Biochemist: The target is a ubiquitin-like domain-containing protein from Devosiaceae, possibly just one domain of it: MSMQVFEVSIAIPGQAAETLTVQDERSLDKLSTALVDNGFITTEEVRVVWTGIEYQGRTNEYSAVEPVGEIALYAGNVLFVRRLELET

The starting binder is a nanobody: QVQLVESGGGLVQAGGSLRLSCAASGSNVSYGATGWYRQAPGKQRELVAAILSNGNTLYADSVKGRFTISRDNAKNTVYLQMNSLKPGDTAVYYCNLKLVVRGEPEDYWGQGTQVTVSS

Folding the sequences together gives this model.
């Protein structure tokens, strides 16, 4: 299954905007359309964690995706959705 | 529950080829690093090849140019194509999946598959 990773900026009344990361099989266009059409989406919150694999005393760093859990995002609180490219 | 199942090992003459497969269940091979380690009798387990979440690859110096690691995300499977095999490649080959769980690194291992290279 080919999953896409997105950064989502949310506005909470009385607080600074926050970001979270989600993964979803939908493209940015499909995800955004679903958000607008339905007023919300259900998706999977993830954490992107930098870690490494050791070889000959060197650390080869990479990003790992850690699932957090299912989350609902409401259109009224979403400022933007940005697709991420997970690179070293 | 994360499980890794290796296959494709066996007996082969020097100069020959084998393709190892590692089928994963319970998680996704693209979430972290997946790779192959090997252990010969009386030796420590050593890295052979790894493919990182971003697709970058690592190879032990002893196998560069002869072995190729690849990943099929749709099948949740990692492969090791082993060409130009030498008797020194004889070992049990283990698949490894490195994930992060609750912020901590976790290693998952298969049961191993024997590769024997005859001279």
């Amino acid at each position: 299954m080919s999953m896409q990773v997105f950064e989502v900026s949310i506005a909470i009344p009385g607080q600074a905007a926050e970001t979270l990361t989600v993964q979803d099989e939908r493209s940015l266009d499909k995800l955004s359309t679903a958000l607008v059409d339905n007023g919300f989406i259900t998706t999977e919150e993830v954490r992107v964690v930098w870690t490494g694999i050791e070889y000959q005393g060197r650390t080869n760093e990479y990003s790992a995706v850690e699932p957090v859990g299912e989350i609902a995002l409401y259109a009224g609180n979403v400022l933007f959705v940005r697709r991420l490219e997970l690179e070293t | 529950q994360v499980q890794l199942v290796e296959s494709g090992g066996g007996l082969v003459q020097a100069g020959g080829s084998l393709r190892l497969s590692c089928a994963a269940s319970g998680s996704n091979v693209s979430y972290g690093a997946t790779g192959w380690y090997r252990q010969a009798p009386g030796k420590q387990r050593e890295l052979v090849a790894a493919i990182l979440s971003n697709g970058n690859t690592l190879y032990a110096d002893s196998v560069k140019g002869r072995f190729t690691i690849s990943r099929d995300n749709a099948k949740n499977t990692v492969y090791l194509q082993m060409n130009s095999l030498k008797p020194g490649d004889t070992a049990v080959y283990y698949c490894n999946l490195k994930l992060v769980v609750r912020g901590e690194p976790e290693d998952y291992w298969g049961q191993g598959t024997q590769v024997t290279v005859s001279s």

How does it sit?

Structural biologist: Every structure and binding verdict here comes from computation, not experiment. Numbering runs sequentially along each chain, without an antibody scheme.

The nanobody lies against the target's strands. In CDR1, Tyr31 pairs backbone to backbone with target Val65. CDR2 covers target Ile53, Asn60 and Tyr62 and reaches Thr88, while CDR3 meets target Val49, Ile53, Ala64 and Glu66. Framework residues Leu47, Ala60 and Asp61 contact target Tyr55.

Biochemist: The first round changes the binder's Val100 to Pro. What happens?

Structural biologist: This CDR3 valine rests on target Val49 and Ala64. Predicted affinity falls, and no reliable pose emerges. Proline may bend the loop away from that hydrophobic patch. The starting design remains the parent sequence, the best so far, on which each round builds.

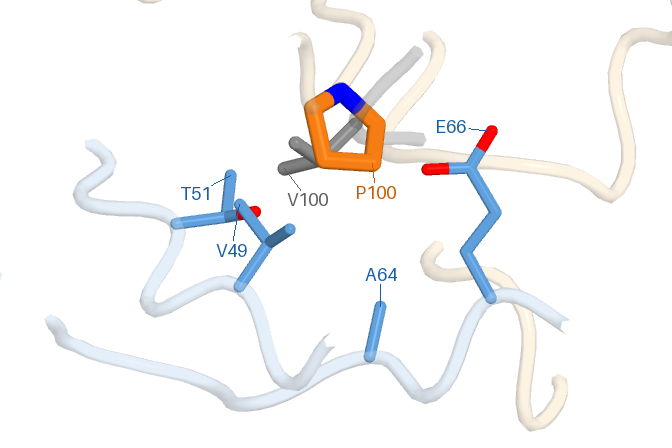
Val100 to Pro near target Val49, Thr51, Ala64 and Glu66, with the old side chain gray, the new one orange and target residues blue. Only one of the repeated predictions is pictured each time, with dashes for its possible hydrogen bonds; only those that persist from model to model count as bonds in the text.

Biochemist: And next door, Val101 to Ile?

Structural biologist: Val101 only grazes target Glu66. The substitution is expected to hurt and is dropped. The pose becomes uncertain, which so faint a contact doesn't explain.

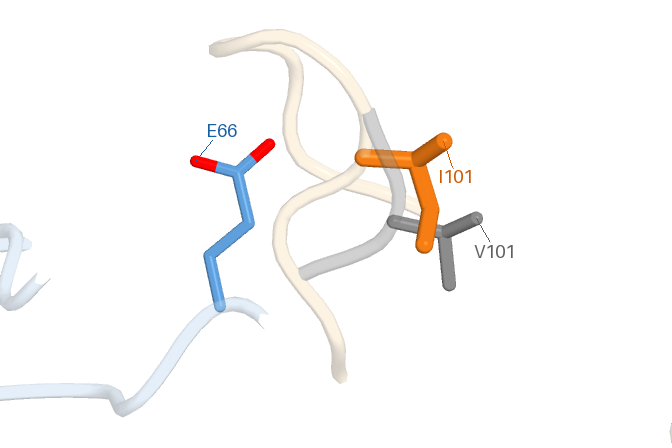
Val101 to Ile beside target Glu66.

Biochemist: What about Gly103 to Arg?

Structural biologist: The backbone of this CDR3 glycine hydrogen-bonds to target Glu66. Predicted affinity is lower, with no dependable placement, so glycine stays. Arginine might seem a good partner for glutamate, but the loop may need glycine's flexibility to present its backbone.

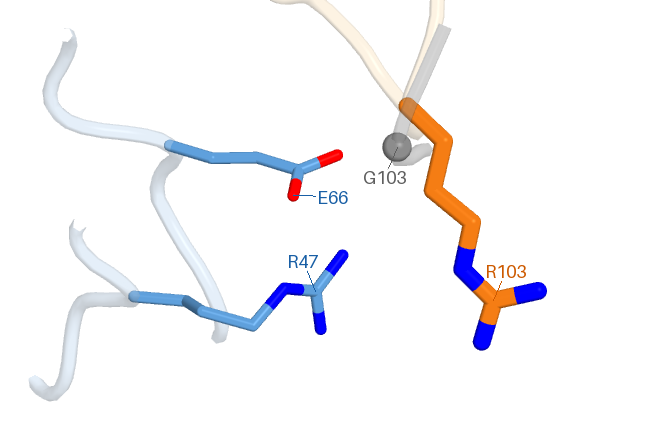
Gly103 to Arg near target Arg47 and Glu66.

Biochemist: Over in CDR1, how does Tyr31 to Ile fare?

Structural biologist: Besides its backbone pairing, Tyr31 hydrogen-bonds to target Gln23 and lies against Gln23, Val65 and Pro67. Isoleucine is disfavored by the calculation and discarded, with no convincing pose. A purely hydrophobic side chain may suit this partly polar spot poorly.

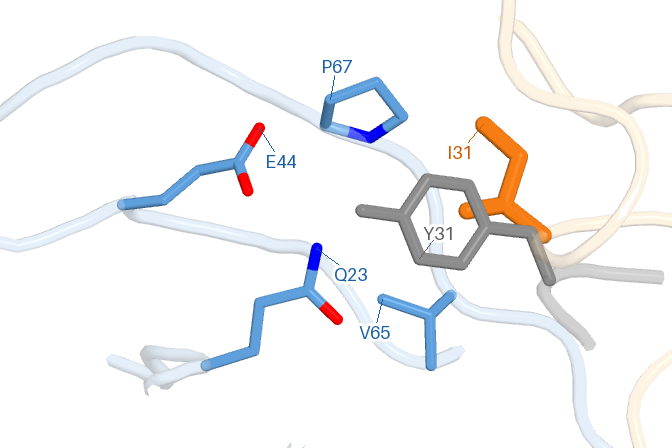
Tyr31 to Ile among target Gln23, Glu44, Val65 and Pro67.

Biochemist: And Tyr31 to Val?

Structural biologist: That gives up the same ring contacts and hydrogen bond. Predicted affinity decreases, the placement is unresolved, and tyrosine stays. Valine, like isoleucine, is nonpolar and branches close to the backbone, and either feature could be responsible.

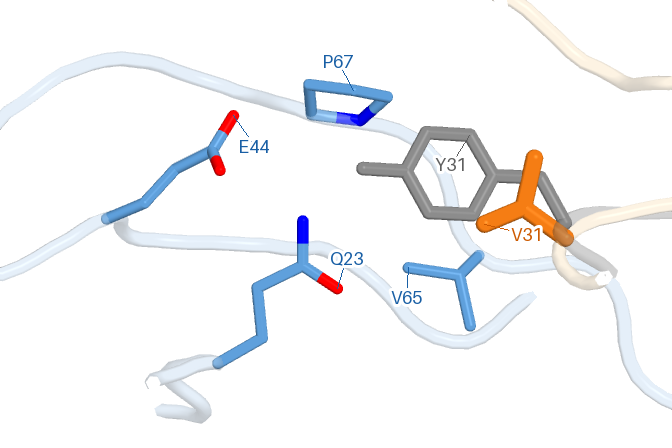
Tyr31 to Val, overlaid on the earlier design's pose, near target Gln23, Val65 and Pro67.

Biochemist: What does Asn28 to Val do?

Structural biologist: Asn28, also in CDR1, has no consistent contact with the target. Valine is expected to hurt and isn't kept. No trustworthy pose results, and the contacts offer no reason.

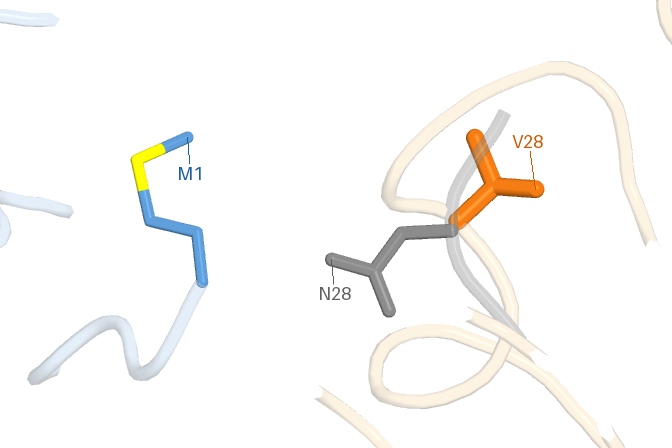
Asn28 to Val, overlaid on the earlier design's pose, near target Met1.

Biochemist: How about Gly103 to His?

Structural biologist: The backbone bond to target Glu66 is at stake again. Predicted affinity falls and the binder has no clear placement, so the parent sequence stands. Two quite different replacements faring alike suggests that this position needs to be small or flexible.

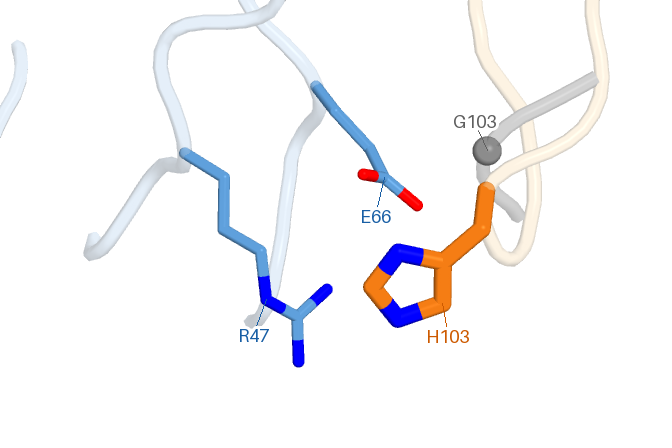
Gly103 to His near target Arg47 and Glu66.

Biochemist: Next is Tyr31 to Asn.

Structural biologist: This removes the ring lying on target Gln23, Val65 and Pro67. Predicted affinity rises, and Asn31 enters the parent sequence. It keeps the backbone pairing and packing with Val65, though the Gln23 and Pro67 contacts go, and binder Val100 leaves target Ala64. The ring appears dispensable, and a small polar group may sit comfortably at this strand edge, but the contacts don't explain the gain itself.

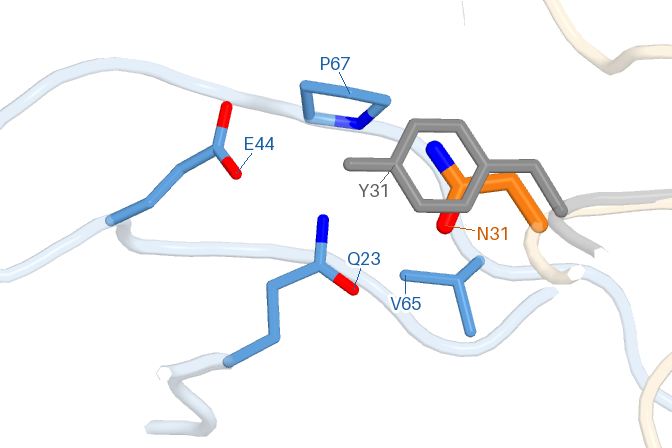
Tyr31 to Asn among target Gln23, Glu44, Val65 and Pro67.

Biochemist: What about Ser53 to Asn, Gly55 to Arg and Lys98 to Arg together?

Structural biologist: In CDR2, Ser53 hydrogen-bonds to the backbone of target Ser63, and Gly55 has no stable contact. In CDR3, Lys98 leans on target Ile53. Predicted affinity is about unchanged, so none is adopted.

Asn53 keeps the bond and adds contact with target Tyr62, while Arg55 touches target Thr88 and bonds to its backbone. However, Arg98 only brushes the target, and binder Ala60 and Asp61 lose target Tyr55. Gains and losses may cancel.

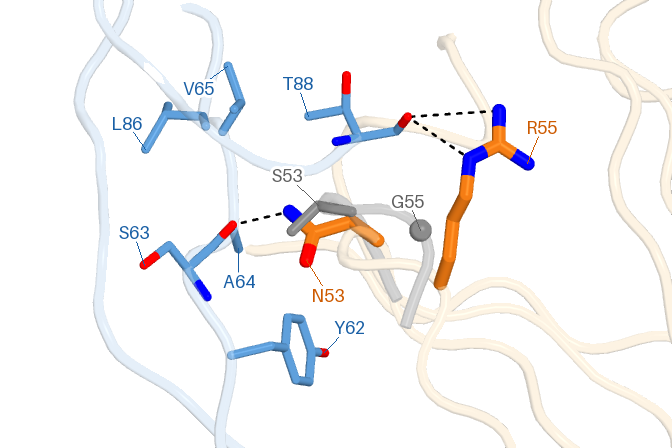
Ser53 to Asn and Gly55 to Arg near target Tyr62, Ser63, Leu86 and Thr88.

Biochemist: And Asn54 to Val?

Structural biologist: This CDR2 asparagine lies against target Leu86 and hydrogen-bonds to Thr88. Predicted affinity falls sharply, with no credible pose, and asparagine stays. Valine's side chain can't make that bond, which this version of the loop may rely on.

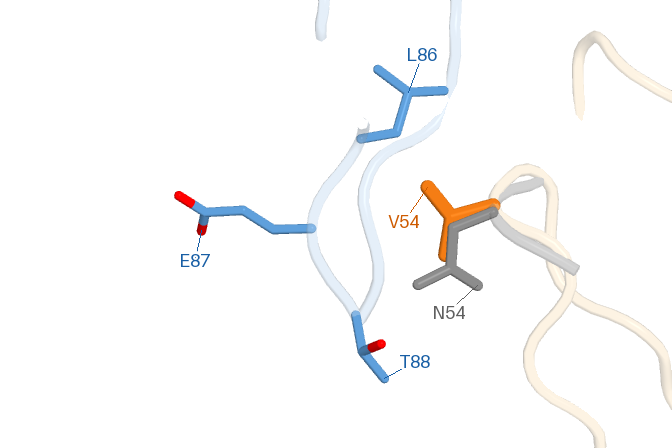
Asn54 to Val, overlaid on the earlier design's pose, near target Leu86, Glu87 and Thr88.

Biochemist: The next round combines Asn28 to Ser, Val100 to Ile and Arg102 to Asp.

Structural biologist: Asn28 now skims target Met3 and Gln23. Val100 sits on target Val49, Thr51 and Glu66, and Arg102's backbone bonds to Glu66. The combination is strongly disfavored by the calculation and is set aside, its pose unresolved. Aspartate could repel Glu66, or isoleucine could crowd the patch, but no single substitution can be blamed.

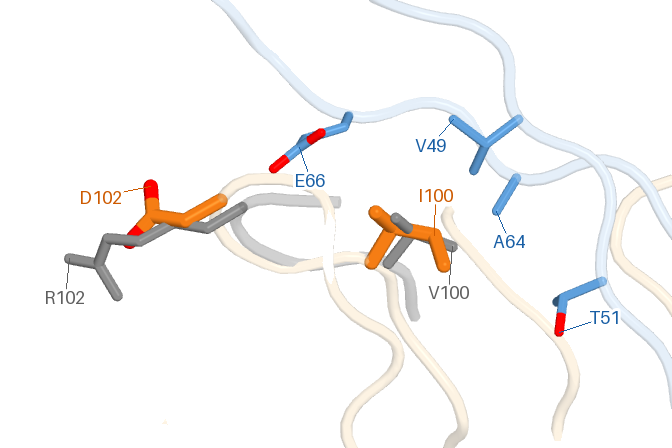
Val100 to Ile and Arg102 to Asp near target Val49, Thr51, Ala64 and Glu66.

Biochemist: What does Ser53 to Asn do alone?

Structural biologist: The serine bonds to the backbone of target Ser63. Predicted affinity is lower, so it stays. Asparagine preserves that bond, and binder Ala33, Leu52 and Leu58 gain contact with target Ile53, but Asn31 no longer packs against target Val65. The larger side chain may shift the binder at CDR1's expense.

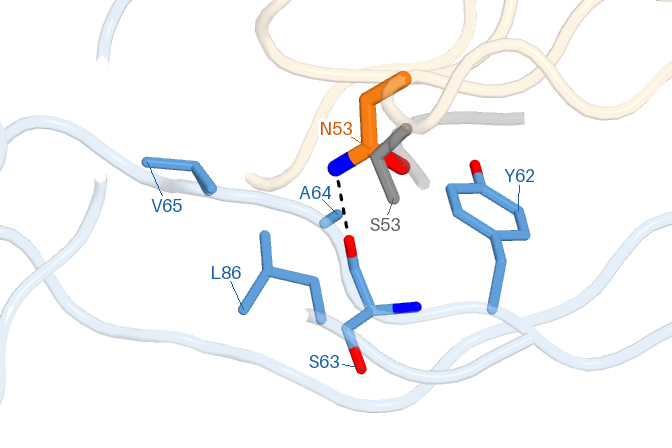
Ser53 to Asn near target Tyr62, Ser63, Ala64 and Val65.

Biochemist: And Gly55 to Arg, Tyr59 to Phe and Lys98 to Arg?

Structural biologist: Gly55 has no regular partner, Tyr59 in CDR2 just brushes target Tyr55, and Lys98 rests on target Ile53. Predicted affinity increases, and all three join the parent sequence. Each new residue has much the same contacts as the old one, while binder Ala60 and Asp61 lose target Tyr55. That doesn't account for the gain, and the credit can't be divided.

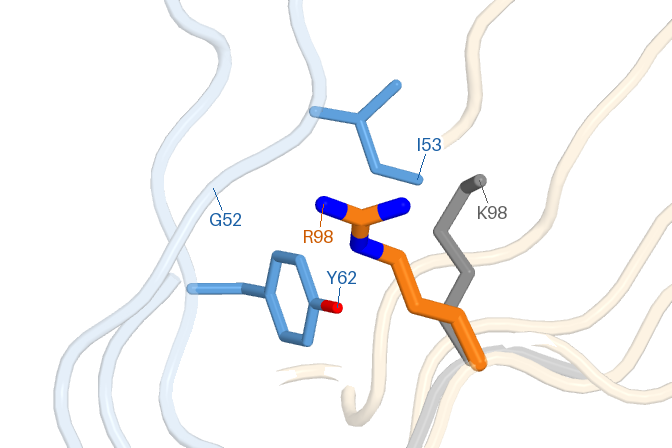
Lys98 to Arg near target Gly52, Ile53 and Tyr62.

Biochemist: What if Asn31 goes back to Tyr?

Structural biologist: Asn31 touches target Val65 and pairs with its backbone. Predicted affinity holds about level, so asparagine remains. Tyrosine recovers target Gln23 and Pro67, binder Val100 regains target Ala64, and Arg55 reaches target Thr88. But binder Asn54 stops packing on Thr88, and Val100 and Gly103 lose target Glu66. It looks like an even trade.

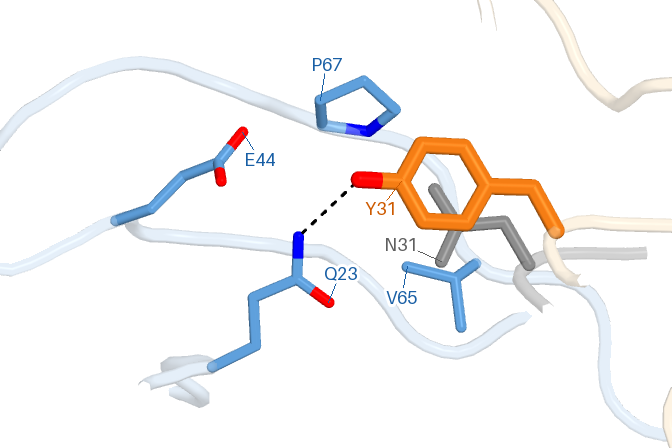
Asn31 to Tyr among target Gln23, Glu44, Val65 and Pro67.

Biochemist: How does Asn54 to Val fare in this parent sequence?

Structural biologist: Here Asn54 bonds to the backbone of target Leu86 and Glu87 and touches Thr88. The substitution is expected to help, and it is carried forward. Val54 lies against Glu87 and pairs backbone to backbone with Thr88. Binder Ser53 and Arg55 also gain contact with Glu87, the serine through a hydrogen bond.

The same substitution was strongly disfavored before Arg55, Phe59 and Arg98 arrived. Perhaps arginine's attraction to Glu87 supports an arrangement that the glycine loop couldn't hold, though no variant isolates that.

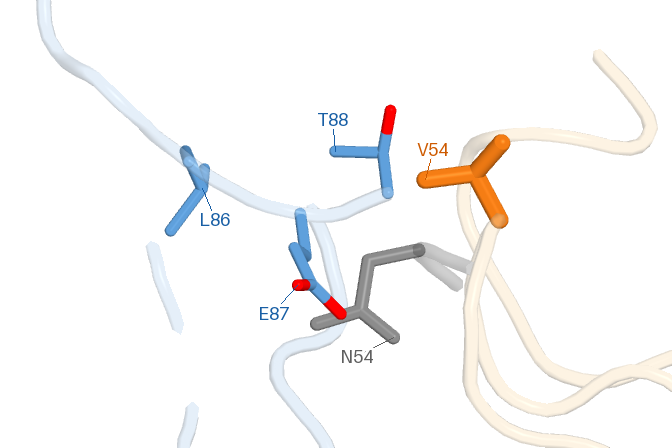
Asn54 to Val near target Leu86, Glu87 and Thr88.

Biochemist: What about Asn28 to Thr, Phe59 to Tyr and Arg98 to Pro?

Structural biologist: Asn28 lightly touches target Met3 and Gln23, Phe59 grazes target Tyr55, and Arg98 lies on target Ile53. Predicted affinity decreases steeply, no reliable pose is found, and none is kept. Proline might distort the base of CDR3, but the other substitutions could contribute.

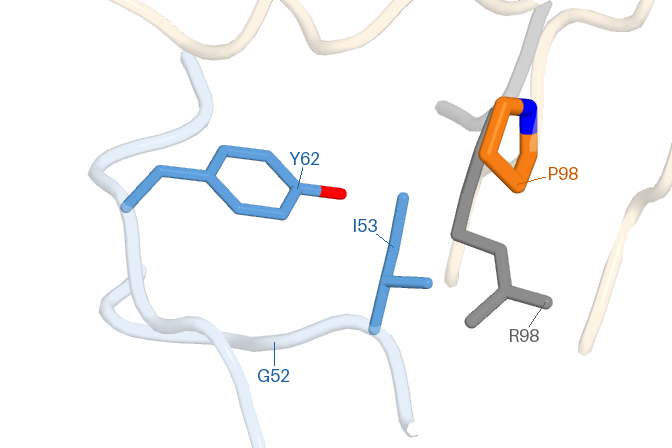
Arg98 to Pro, overlaid on the earlier design's pose, near target Gly52, Ile53 and Tyr62.

Biochemist: And Asn31 to Met?

Structural biologist: Asn31 still has its packing and backbone pairing with target Val65. Methionine is disfavored by the calculation and isn't retained. It keeps both contacts and adds target Pro67, and binder Asp61 regains its bond to target Tyr55, so the contacts don't explain the loss. Taken with isoleucine and valine, it suggests that this position prefers a hydrogen-bonding group such as an amide or hydroxyl.

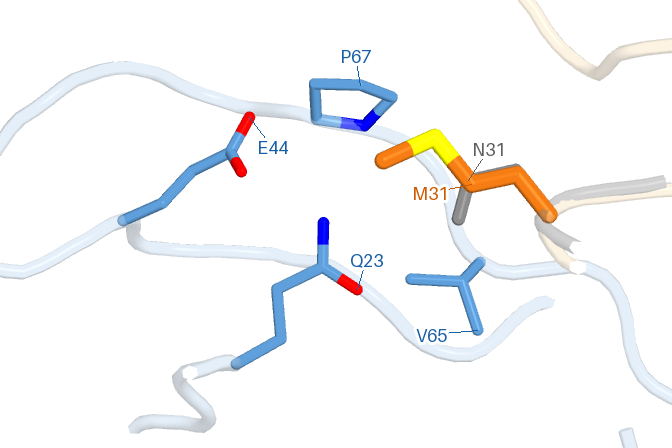
Asn31 to Met among target Gln23, Glu44, Val65 and Pro67.

Biochemist: What does Arg98 to Gly do?

Structural biologist: It removes the side chain resting on target Ile53. Predicted affinity falls, so arginine stays. Gly98's backbone bonds to target Tyr62, and binder Ala60 and Asp61 recover target Tyr55. However, Asn31 loses its packing on target Val65, and Asn56 its bond to the backbone of target Glu61. The long hydrocarbon stretch of arginine or lysine probably helps seat the binder over Ile53.

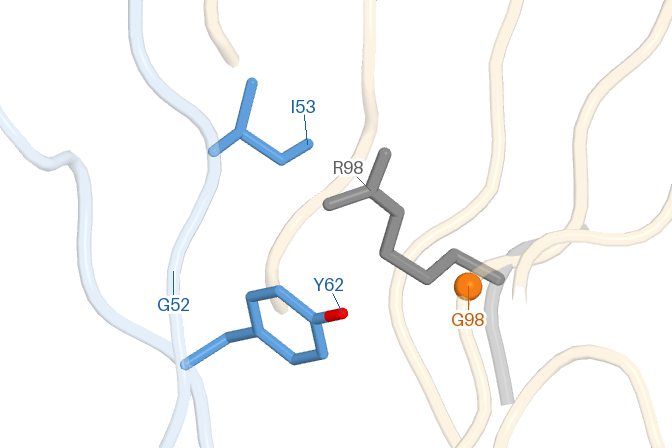
Arg98 to Gly near target Gly52, Ile53 and Tyr62.

Biochemist: Which design comes out best overall?

Structural biologist: The one carrying Tyr31 to Asn, Asn54 to Val, Gly55 to Arg, Tyr59 to Phe and Lys98 to Arg. Its predicted affinity is far higher than the starting design's, and its interface is modelled with confidence.

Its sequence is: QVQLVESGGGLVQAGGSLRLSCAASGSNVSNGATGWYRQAPGKQRELVAAILSVRNTLFADSVKGRFTISRDNAKNTVYLQMNSLKPGDTAVYYCNLRLVVRGEPEDYWGQGTQVTVSS

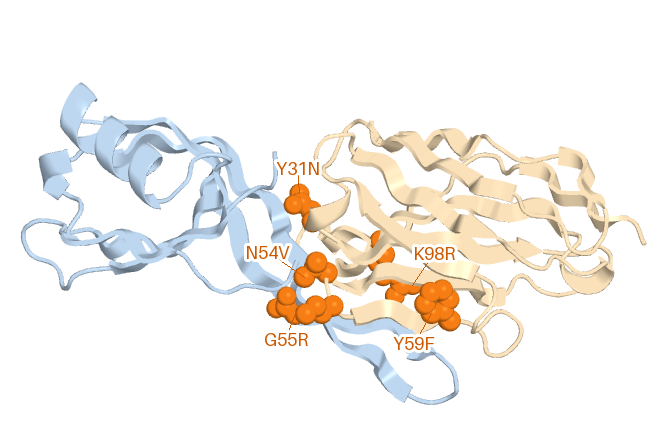
The final complex, with the target pale blue, the binder pale orange and side chains that differ from the start as orange spheres.

Biochemist: So what does this target want from a binder?

Structural biologist: The predictions favor backbone hydrogen bonds at three places: binder position 31 with target Val65, positions 102 and 103 with target Glu66, and position 54 with target Thr88. They favor asparagine or tyrosine at 31 and flexible glycine at 103.

Between these anchors, the favored design uses hydrocarbon packing. Binder Val100 covers target Val49 and Ala64, Ala33 and Leu52 meet target Tyr62, Leu47 meets target Tyr55, and a long side chain at 98 lies over target Ile53. Around target Glu87, it combines a small hydrogen-bonding Ser53, Val54 and a salt bridge from Arg55, although valine is favored only with Arg55, Phe59 and Arg98 already present.

The calculations argue against nonpolar side chains at 31, bulky ones at 103, proline at 100, glycine at 98 and asparagine alone at 53. They also favor keeping Asn28 and Val101, despite how little those residues touch the target.